Researcher: What surface does the binder cover on our target, adenylosuccinate lyase from Lactobacillales?

Target sequence: MLERYSRPEMQQIWSLQNQYQSWLEVEVLACQAWSKVGEVPEADALKITENASFTTERVQELEKVTKHDVVAFTRAVSESLGAERKWVHFGLTSTDVVDYSSGLSFKASRRRFTGRFKRVISNY

Starting binder, a 67-residue minibinder: NRLRDILEVVLSVMYQIYEGGSNEAYVELLAYLVRLERESDDEDEREFYRLLRRLLRIFREIARIAQ

This is the structural model for those sequences.
């Protein structure tokens, strides 16, 4: 069998695997948080917690089409799910939306965040 | 409502960190969540604040490695 990776390529694959695993945990925790405040159904959050998965190879395949690592990753995770996949990345700012709106939207988002942050803290 | 507002702030800070924004909001929010957990009498709320801190810290590490 002659499936071969150079030593640097194998190190990159393991690094990507660890990176994607951390991204998966973020997606799962975000869904759990949204479920605790009533936006994501508990049953759907549980299915995502139990079943959301990916393979590094599949993410890399999708990235060739999406040309964007986060979009490729969230799509790969969504492929492991049923109807509950609609909650993957819910409420997280989509990088695709930000990239498409680039410049002005990016600046406006940071300004609104600062004001919102101060208002929330002052209320508590 | 209150918990939702706090969650939305956490997600907004994560977005700002992802785009290479200031570390000040992260530090302030993390300290705020520690205080909220310490002051809460409700175990479900304390668990929620711990979940938010874990989410925020994992995302900060993701951004640090990417830079």
């Amino acid at each position: 069998m002659l499936e071969r990776y150079s030593r640097p390529e194998m190190q990159q694959i393991w690094s990507l695997q660890n990176q994607y695993q951390s991204w998966l945990e973020v997606e799962v925790l975000a869904c759990q948080a949204w479920s605790k405040v009533g936006e994501v159904p508990e049953a759907d959050a549980l299915k995502i917690t139990e079943n959301a998965s990916f393979t590094t190879e599949r993410v890399q395949e999708l990235e060739k089409v999406t040309k964007h690592d986060v979009v490729a990753f969230t799509r790969a995770v969504s492929e492991s799910l049923g109807a509950e996949r609609k909650w993957v990345h819910f409420g997280l700012t989509s990088t695709d939306v930000v990239d498409y709106s680039s410049g002005l939207s990016f600046k406006a988002s940071r300004r609104r965040f600062t004001g919102r942050f101060k208002r929330v803290i002052s209320n508590y | 409502n209150r918990l939702r507002d706090i969650l939305e702030v956490v997600l907004s800070v994560m977005y700002q960190i992802y785009e290479g924004g200031s570390n000040e909001a992260y530090v302030e929010l993390l300290a705020y969540l520690v205080r909220l957990e310490r002051e809460s009498d409700d175990e479900d709320e304390r668990e929620f604040y711990r979940l938010l801190r874990r989410l925020l810290r994992i995302f900060r590490e993701i951004a640090r490695i990417a830079q």

Modeller: Its first and third helices cover the target's S22 to E39, a stretch mixing nonpolar and charged side chains. Its first and second reach target residues F106 to Y124. The structures are computed, and each mutation's effect is inferred from those predictions, not measured.

Researcher: Take L29W+L55D first. Binder L29 rests on target F117, and L55 on target V26 and L29.

Modeller: Predicted affinity is much lower, with no reliable placement of the binder. Aspartate probably suits that nonpolar patch poorly, though the bulky tryptophan may contribute.

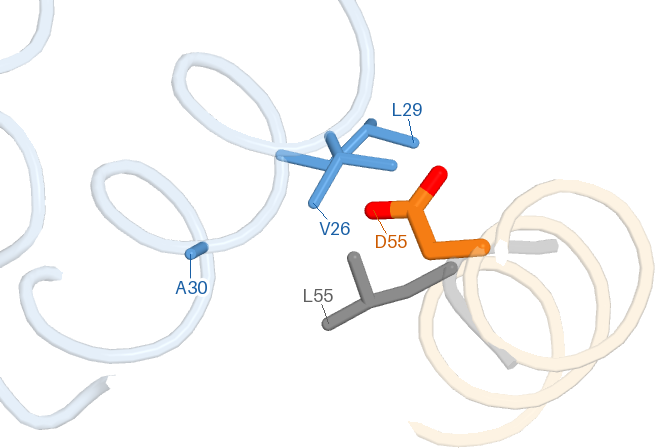
L55D, overlaid on the parent's pose near target V26, L29 and A30, with the old side chain gray, the new one orange and target residues blue. Throughout, dashed lines are the polar contacts of just the one model drawn; the text goes by what most predictions agree on, which may be fewer bonds.

Researcher: And L3H+E47N+F48W? L3 grazes target V37, E47 grazes target K36, and F48 lies against target A33, K36 and V37.

Modeller: Again, predicted affinity is far lower, and the docking is uncertain. Tryptophan may be too large for F48's space, but the three effects can't be separated.

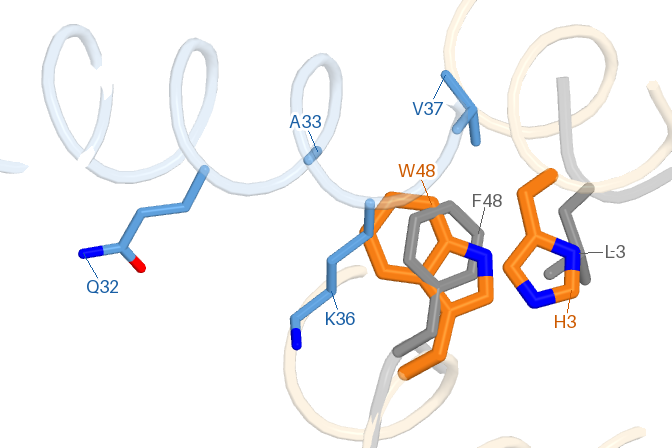
F48W and L3H, overlaid on the parent's pose beside target Q32, A33, K36 and V37.

Researcher: In L7N+E28D+I58N, the old residues touch the target at A33, W34 and V37 for L7, F117 for E28, and E25 and V26 for I58.

Modeller: This gives much lower predicted affinity and no dependable pose. Two hydrophobic contacts become polar amides, which are likely costly to bury.

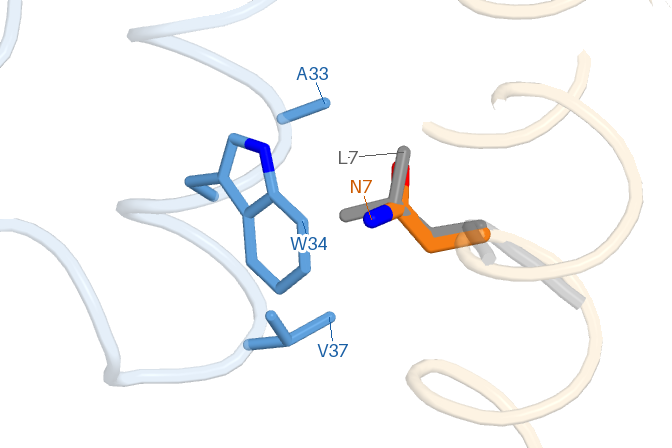
L7N, overlaid on the parent's pose near target A33, W34 and V37.

Researcher: What about L52F+L55V? L52 only brushes target A33, while L55 meets target V26 and L29.

Modeller: Predicted affinity is far lower, without a trustworthy arrangement. Both remain hydrophobic, so shape may matter: valine has less reach, and phenylalanine could crowd its neighbours.

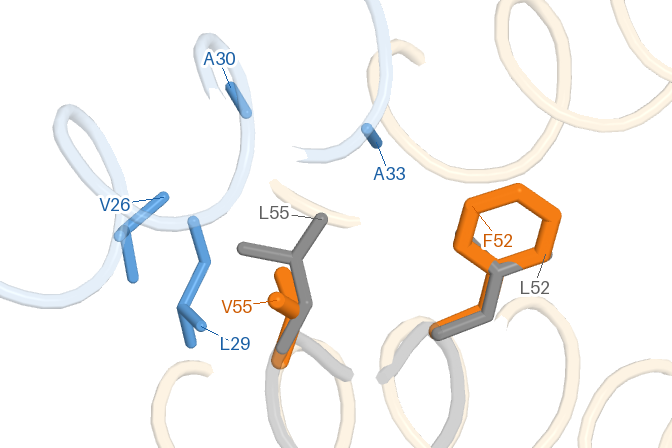
L55V and L52F with target V26, L29, A30 and A33.

Researcher: Next is D41S+L51I. D41 is in a loop without lasting target contact, and L51 sits against target L29, Q32, A33 and K36.

Modeller: Predicted affinity is higher, and this becomes the parent sequence. I51 touches the same residues and S41 stays off the target, so contacts don't explain the gain. Isoleucine's branching might fit better, or serine might suit the loop.

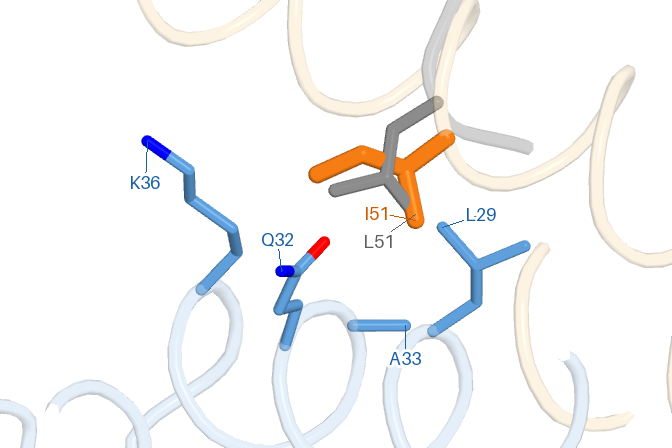
L51I among target L29, Q32, A33 and K36.

Researcher: How does E19Q+Y32R fare? E19 leans on target F106, and Y32 on target I121 and Y124.

Modeller: Predicted affinity is about the same, so the parent stays. Q19 only skims F106. R32 loses Y124 but keeps I121 and hydrogen-bonds to its backbone, perhaps an even trade. Binder E8 also stops packing against target R116.

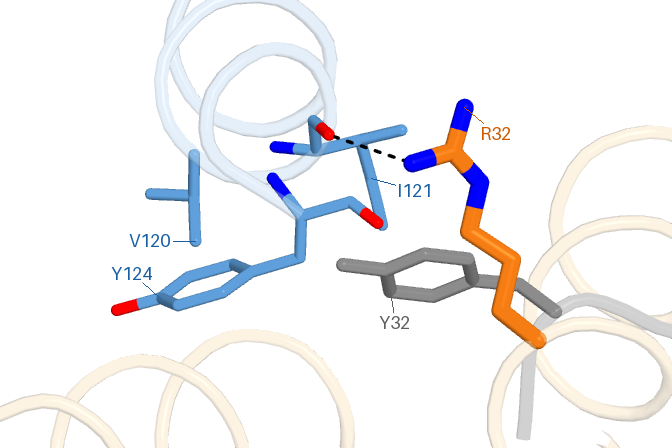
Y32R beside target V120, I121 and Y124.

Researcher: Then E8Q+L55A. E8 forms a salt bridge with target R116, and L55 covers target V26 and L29.

Modeller: The binder shifts, and predicted affinity is much lower. Q8 touches target W34 instead, while A55 reaches only target L29. The lost charge pair may matter, but every replacement of L55 so far accompanies a large drop, suggesting that leucine's reach counts.

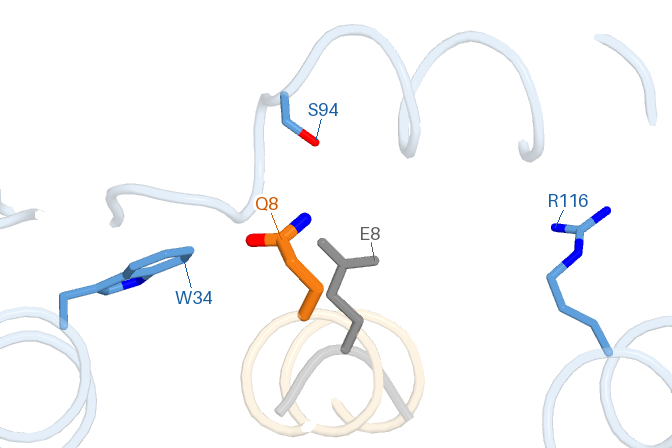
E8Q with target W34, S94 and R116.

Researcher: Consider D5Y+E28L+E47K. D5 and E47 lightly touch target V120 and K36 respectively, and E28 contacts target F117.

Modeller: No convincing pose emerges, and predicted affinity is far lower. K47 might repel target K36, though the other mutations could equally be responsible.

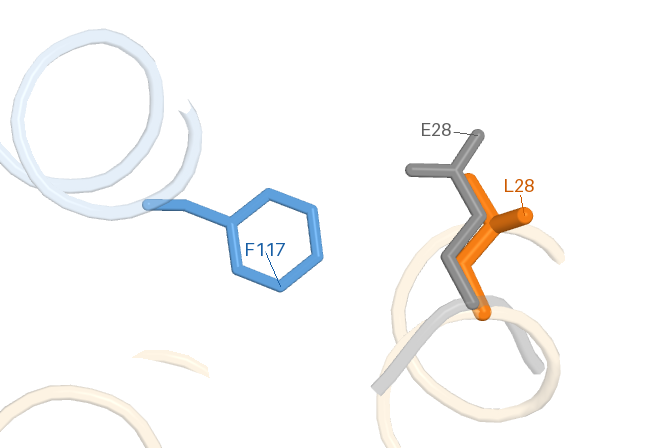
E28L, overlaid on the parent's pose next to target F117.

Researcher: And R2W+I51E? R2 lies on target Y124, and I51 on target L29, Q32, A33 and K36.

Modeller: Predicted affinity is much lower, with the binding position unresolved. Burying glutamate against target L29 and A33 is a plausible cause, although R2W isn't tested alone.

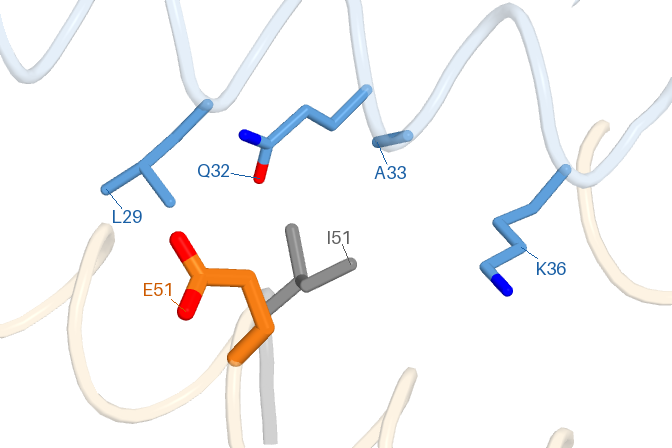
I51E, overlaid on the parent's pose among target L29, Q32, A33 and K36.

Researcher: What of D5E+V27D+I51L? D5 grazes target V120, V27 has no stable target contact, and I51 occupies that same patch.

Modeller: Here predicted affinity is lower. L51 keeps the same partners, and neither new acid holds a contact. Binder L11 gains target L92, but binder E8 loses packing on target R116, and binder V13 and A25 leave target F113. This fits a preference for isoleucine at 51, though aspartate could also destabilize the binder's second helix.

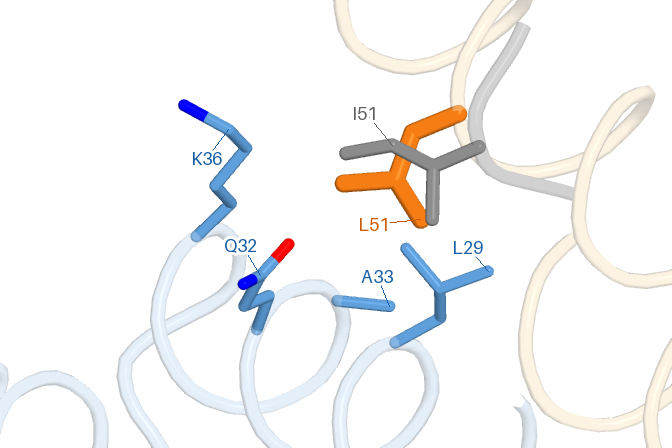
I51L with target L29, Q32, A33 and K36.

Researcher: Now Y15A+E19Q+E39N. In this parent, Y15 brushes target F106, E19 rests on it, and binder E39 makes no regular contact.

Modeller: Predicted affinity is essentially unchanged. A15 and N39 stay clear, Q19 skims target Y100, and binder I51 loses target K36. The contacts with target F106 seem dispensable.

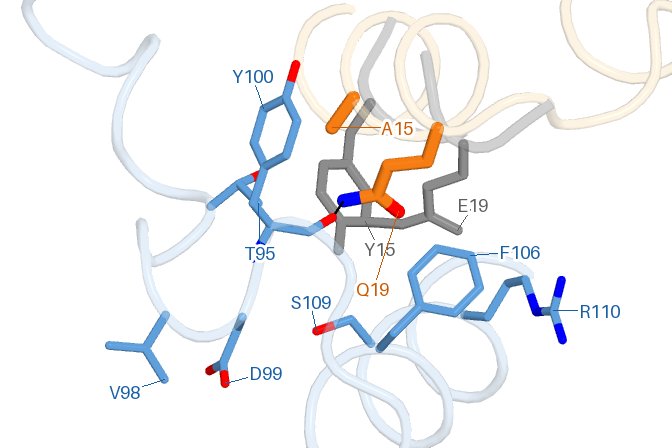
Y15A and E19Q near target T95, V98, D99, Y100, F106, S109 and R110.

Researcher: How about V9L+S12A? V9 touches target R116, F117 and V120, and S12 touches target F113.

Modeller: There is little change in predicted affinity. L9 keeps F117 and V120, and A12 keeps F113. These modest substitutions apparently preserve enough packing.

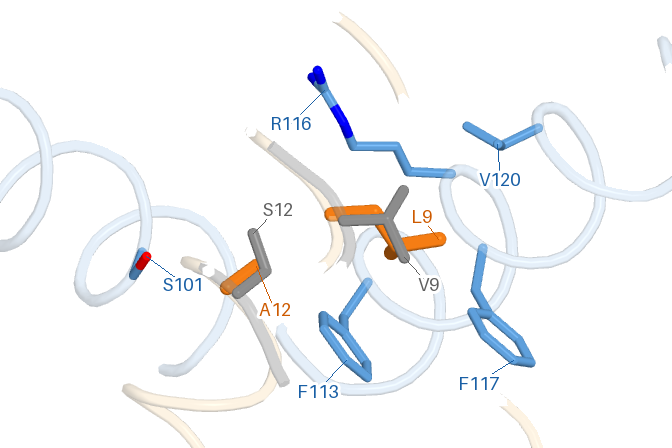
V9L and S12A near target S101, F113, R116, F117 and V120.

Researcher: Take L3R+I17Q+I58V. L3 just reaches target V37, I17 has no persistent contact, and I58 lies on target E25 and V26.

Modeller: With higher predicted affinity, this becomes the parent sequence. R3 packs against target V37 and hydrogen-bonds to the backbone of target K36. V58 adds target S22, while Q17 stays off the target. Binder R2, L29 and F48 lose target Y124, F117 and A33 respectively. Arginine's long donor side chain and a compact, still nonpolar residue at 58 may both help, but neither is isolated.

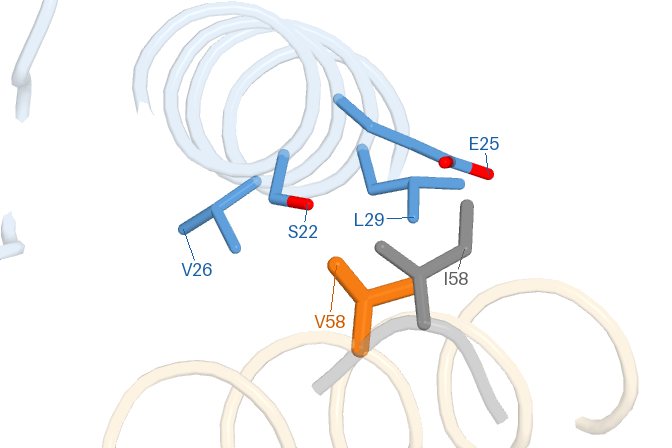
I58V with target S22, E25, V26 and L29.

Researcher: What happens with I6Y+V10L+M14F? None of the old residues consistently touches the target.

Modeller: Predicted affinity is much lower. Y6 reaches target V120 and Y124, F14 grazes target L92, and L10 stays clear. The binder moves and gains other contacts, but its L7 loses target V37 and its R54 loses a salt bridge to target E25. The added bulk may push it out of register.

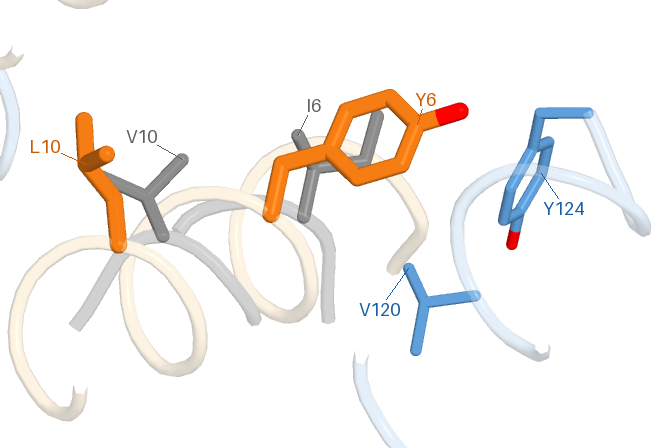
I6Y and V10L, shown with target V120 and Y124.

Researcher: And I6Y+L11M+L29M? L11 rests on target W34, while binder I6 and L29 have no steady partners.

Modeller: Predicted affinity is comparable to the parent's. M11 trades W34 for target L92, and Y6 and M29 stay off the target. Flexible methionine seems acceptable, as does Y6 in this combination.

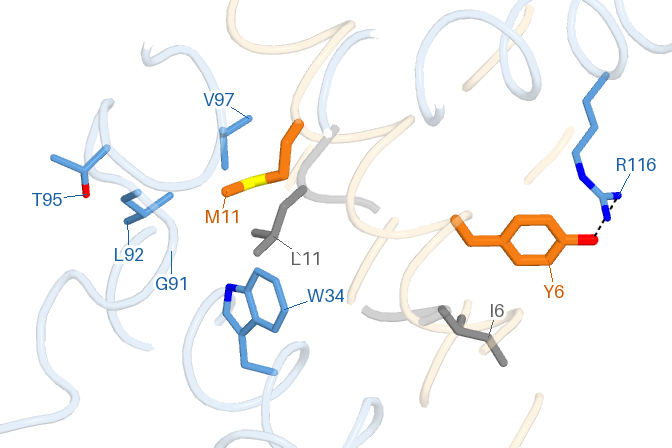
L11M and I6Y, shown with target W34, G91, L92, T95, V97 and R116.

Researcher: What about I6Y+M14F, where both old residues lack regular target contacts?

Modeller: The result is lower predicted affinity. Y6 meets target V120 and Y124, while F14 stays clear. The binder shifts, adding contacts through its R2, R4 and D5 but losing the bridge from its R54 to target E25. M14F, alone or with Y6, is the likely problem, and V10L appears to deepen the earlier loss.

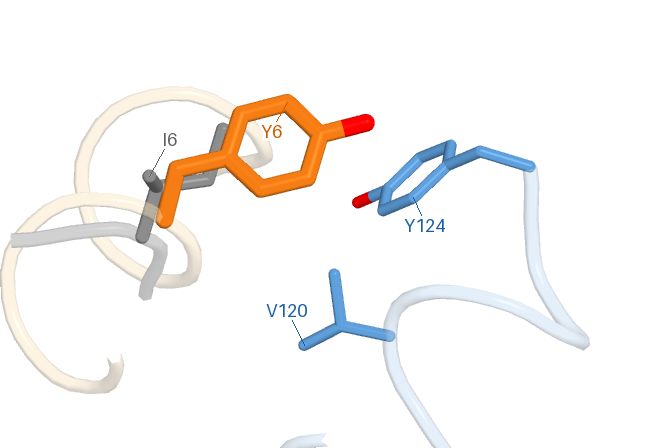
I6Y beside target V120 and Y124.

Researcher: Which design comes out best?

Modeller: The one carrying L3R+I17Q+D41S+L51I+I58V. Its predicted affinity is much higher than the start's, and its interface is modelled with confidence.

Final sequence: NRRRDILEVVLSVMYQQYEGGSNEAYVELLAYLVRLERESSDEDEREFYRILRRLLRVFREIARIAQ

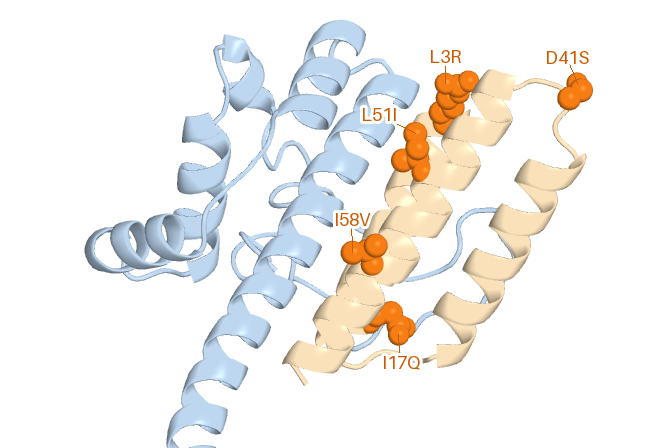
The whole final complex, with the target pale blue, the binder pale orange and side chains that differ from the start as orange spheres.

Researcher: So what does this target want from a binder?

Modeller: The predictions favor close nonpolar packing along the target helix from S22 to V37. Binder L7, L11 and F48 cover its A33 to V37 end, I51 and L55 flank target L29, and V58, F59 and I62 cover the S22 to V26 end.

Polar contacts border that strip. Binder R4, D44 and R54 form salt bridges with target E39, K36 and E25 respectively. Binder N1, R3 and Y15 hydrogen-bond to the backbone of target V37, K36 and L92, though an earlier parent tolerates losing Y15.

Since the mutations come in groups, the cautions are inferences. The predictions favor keeping leucine at binder position 55, avoiding polar residues at 7, 51 and 58, and avoiding extra bulk at 10, 14, 48 and 52. Added contacts near target Y124 don't appear to make up for disturbing the main helix interface.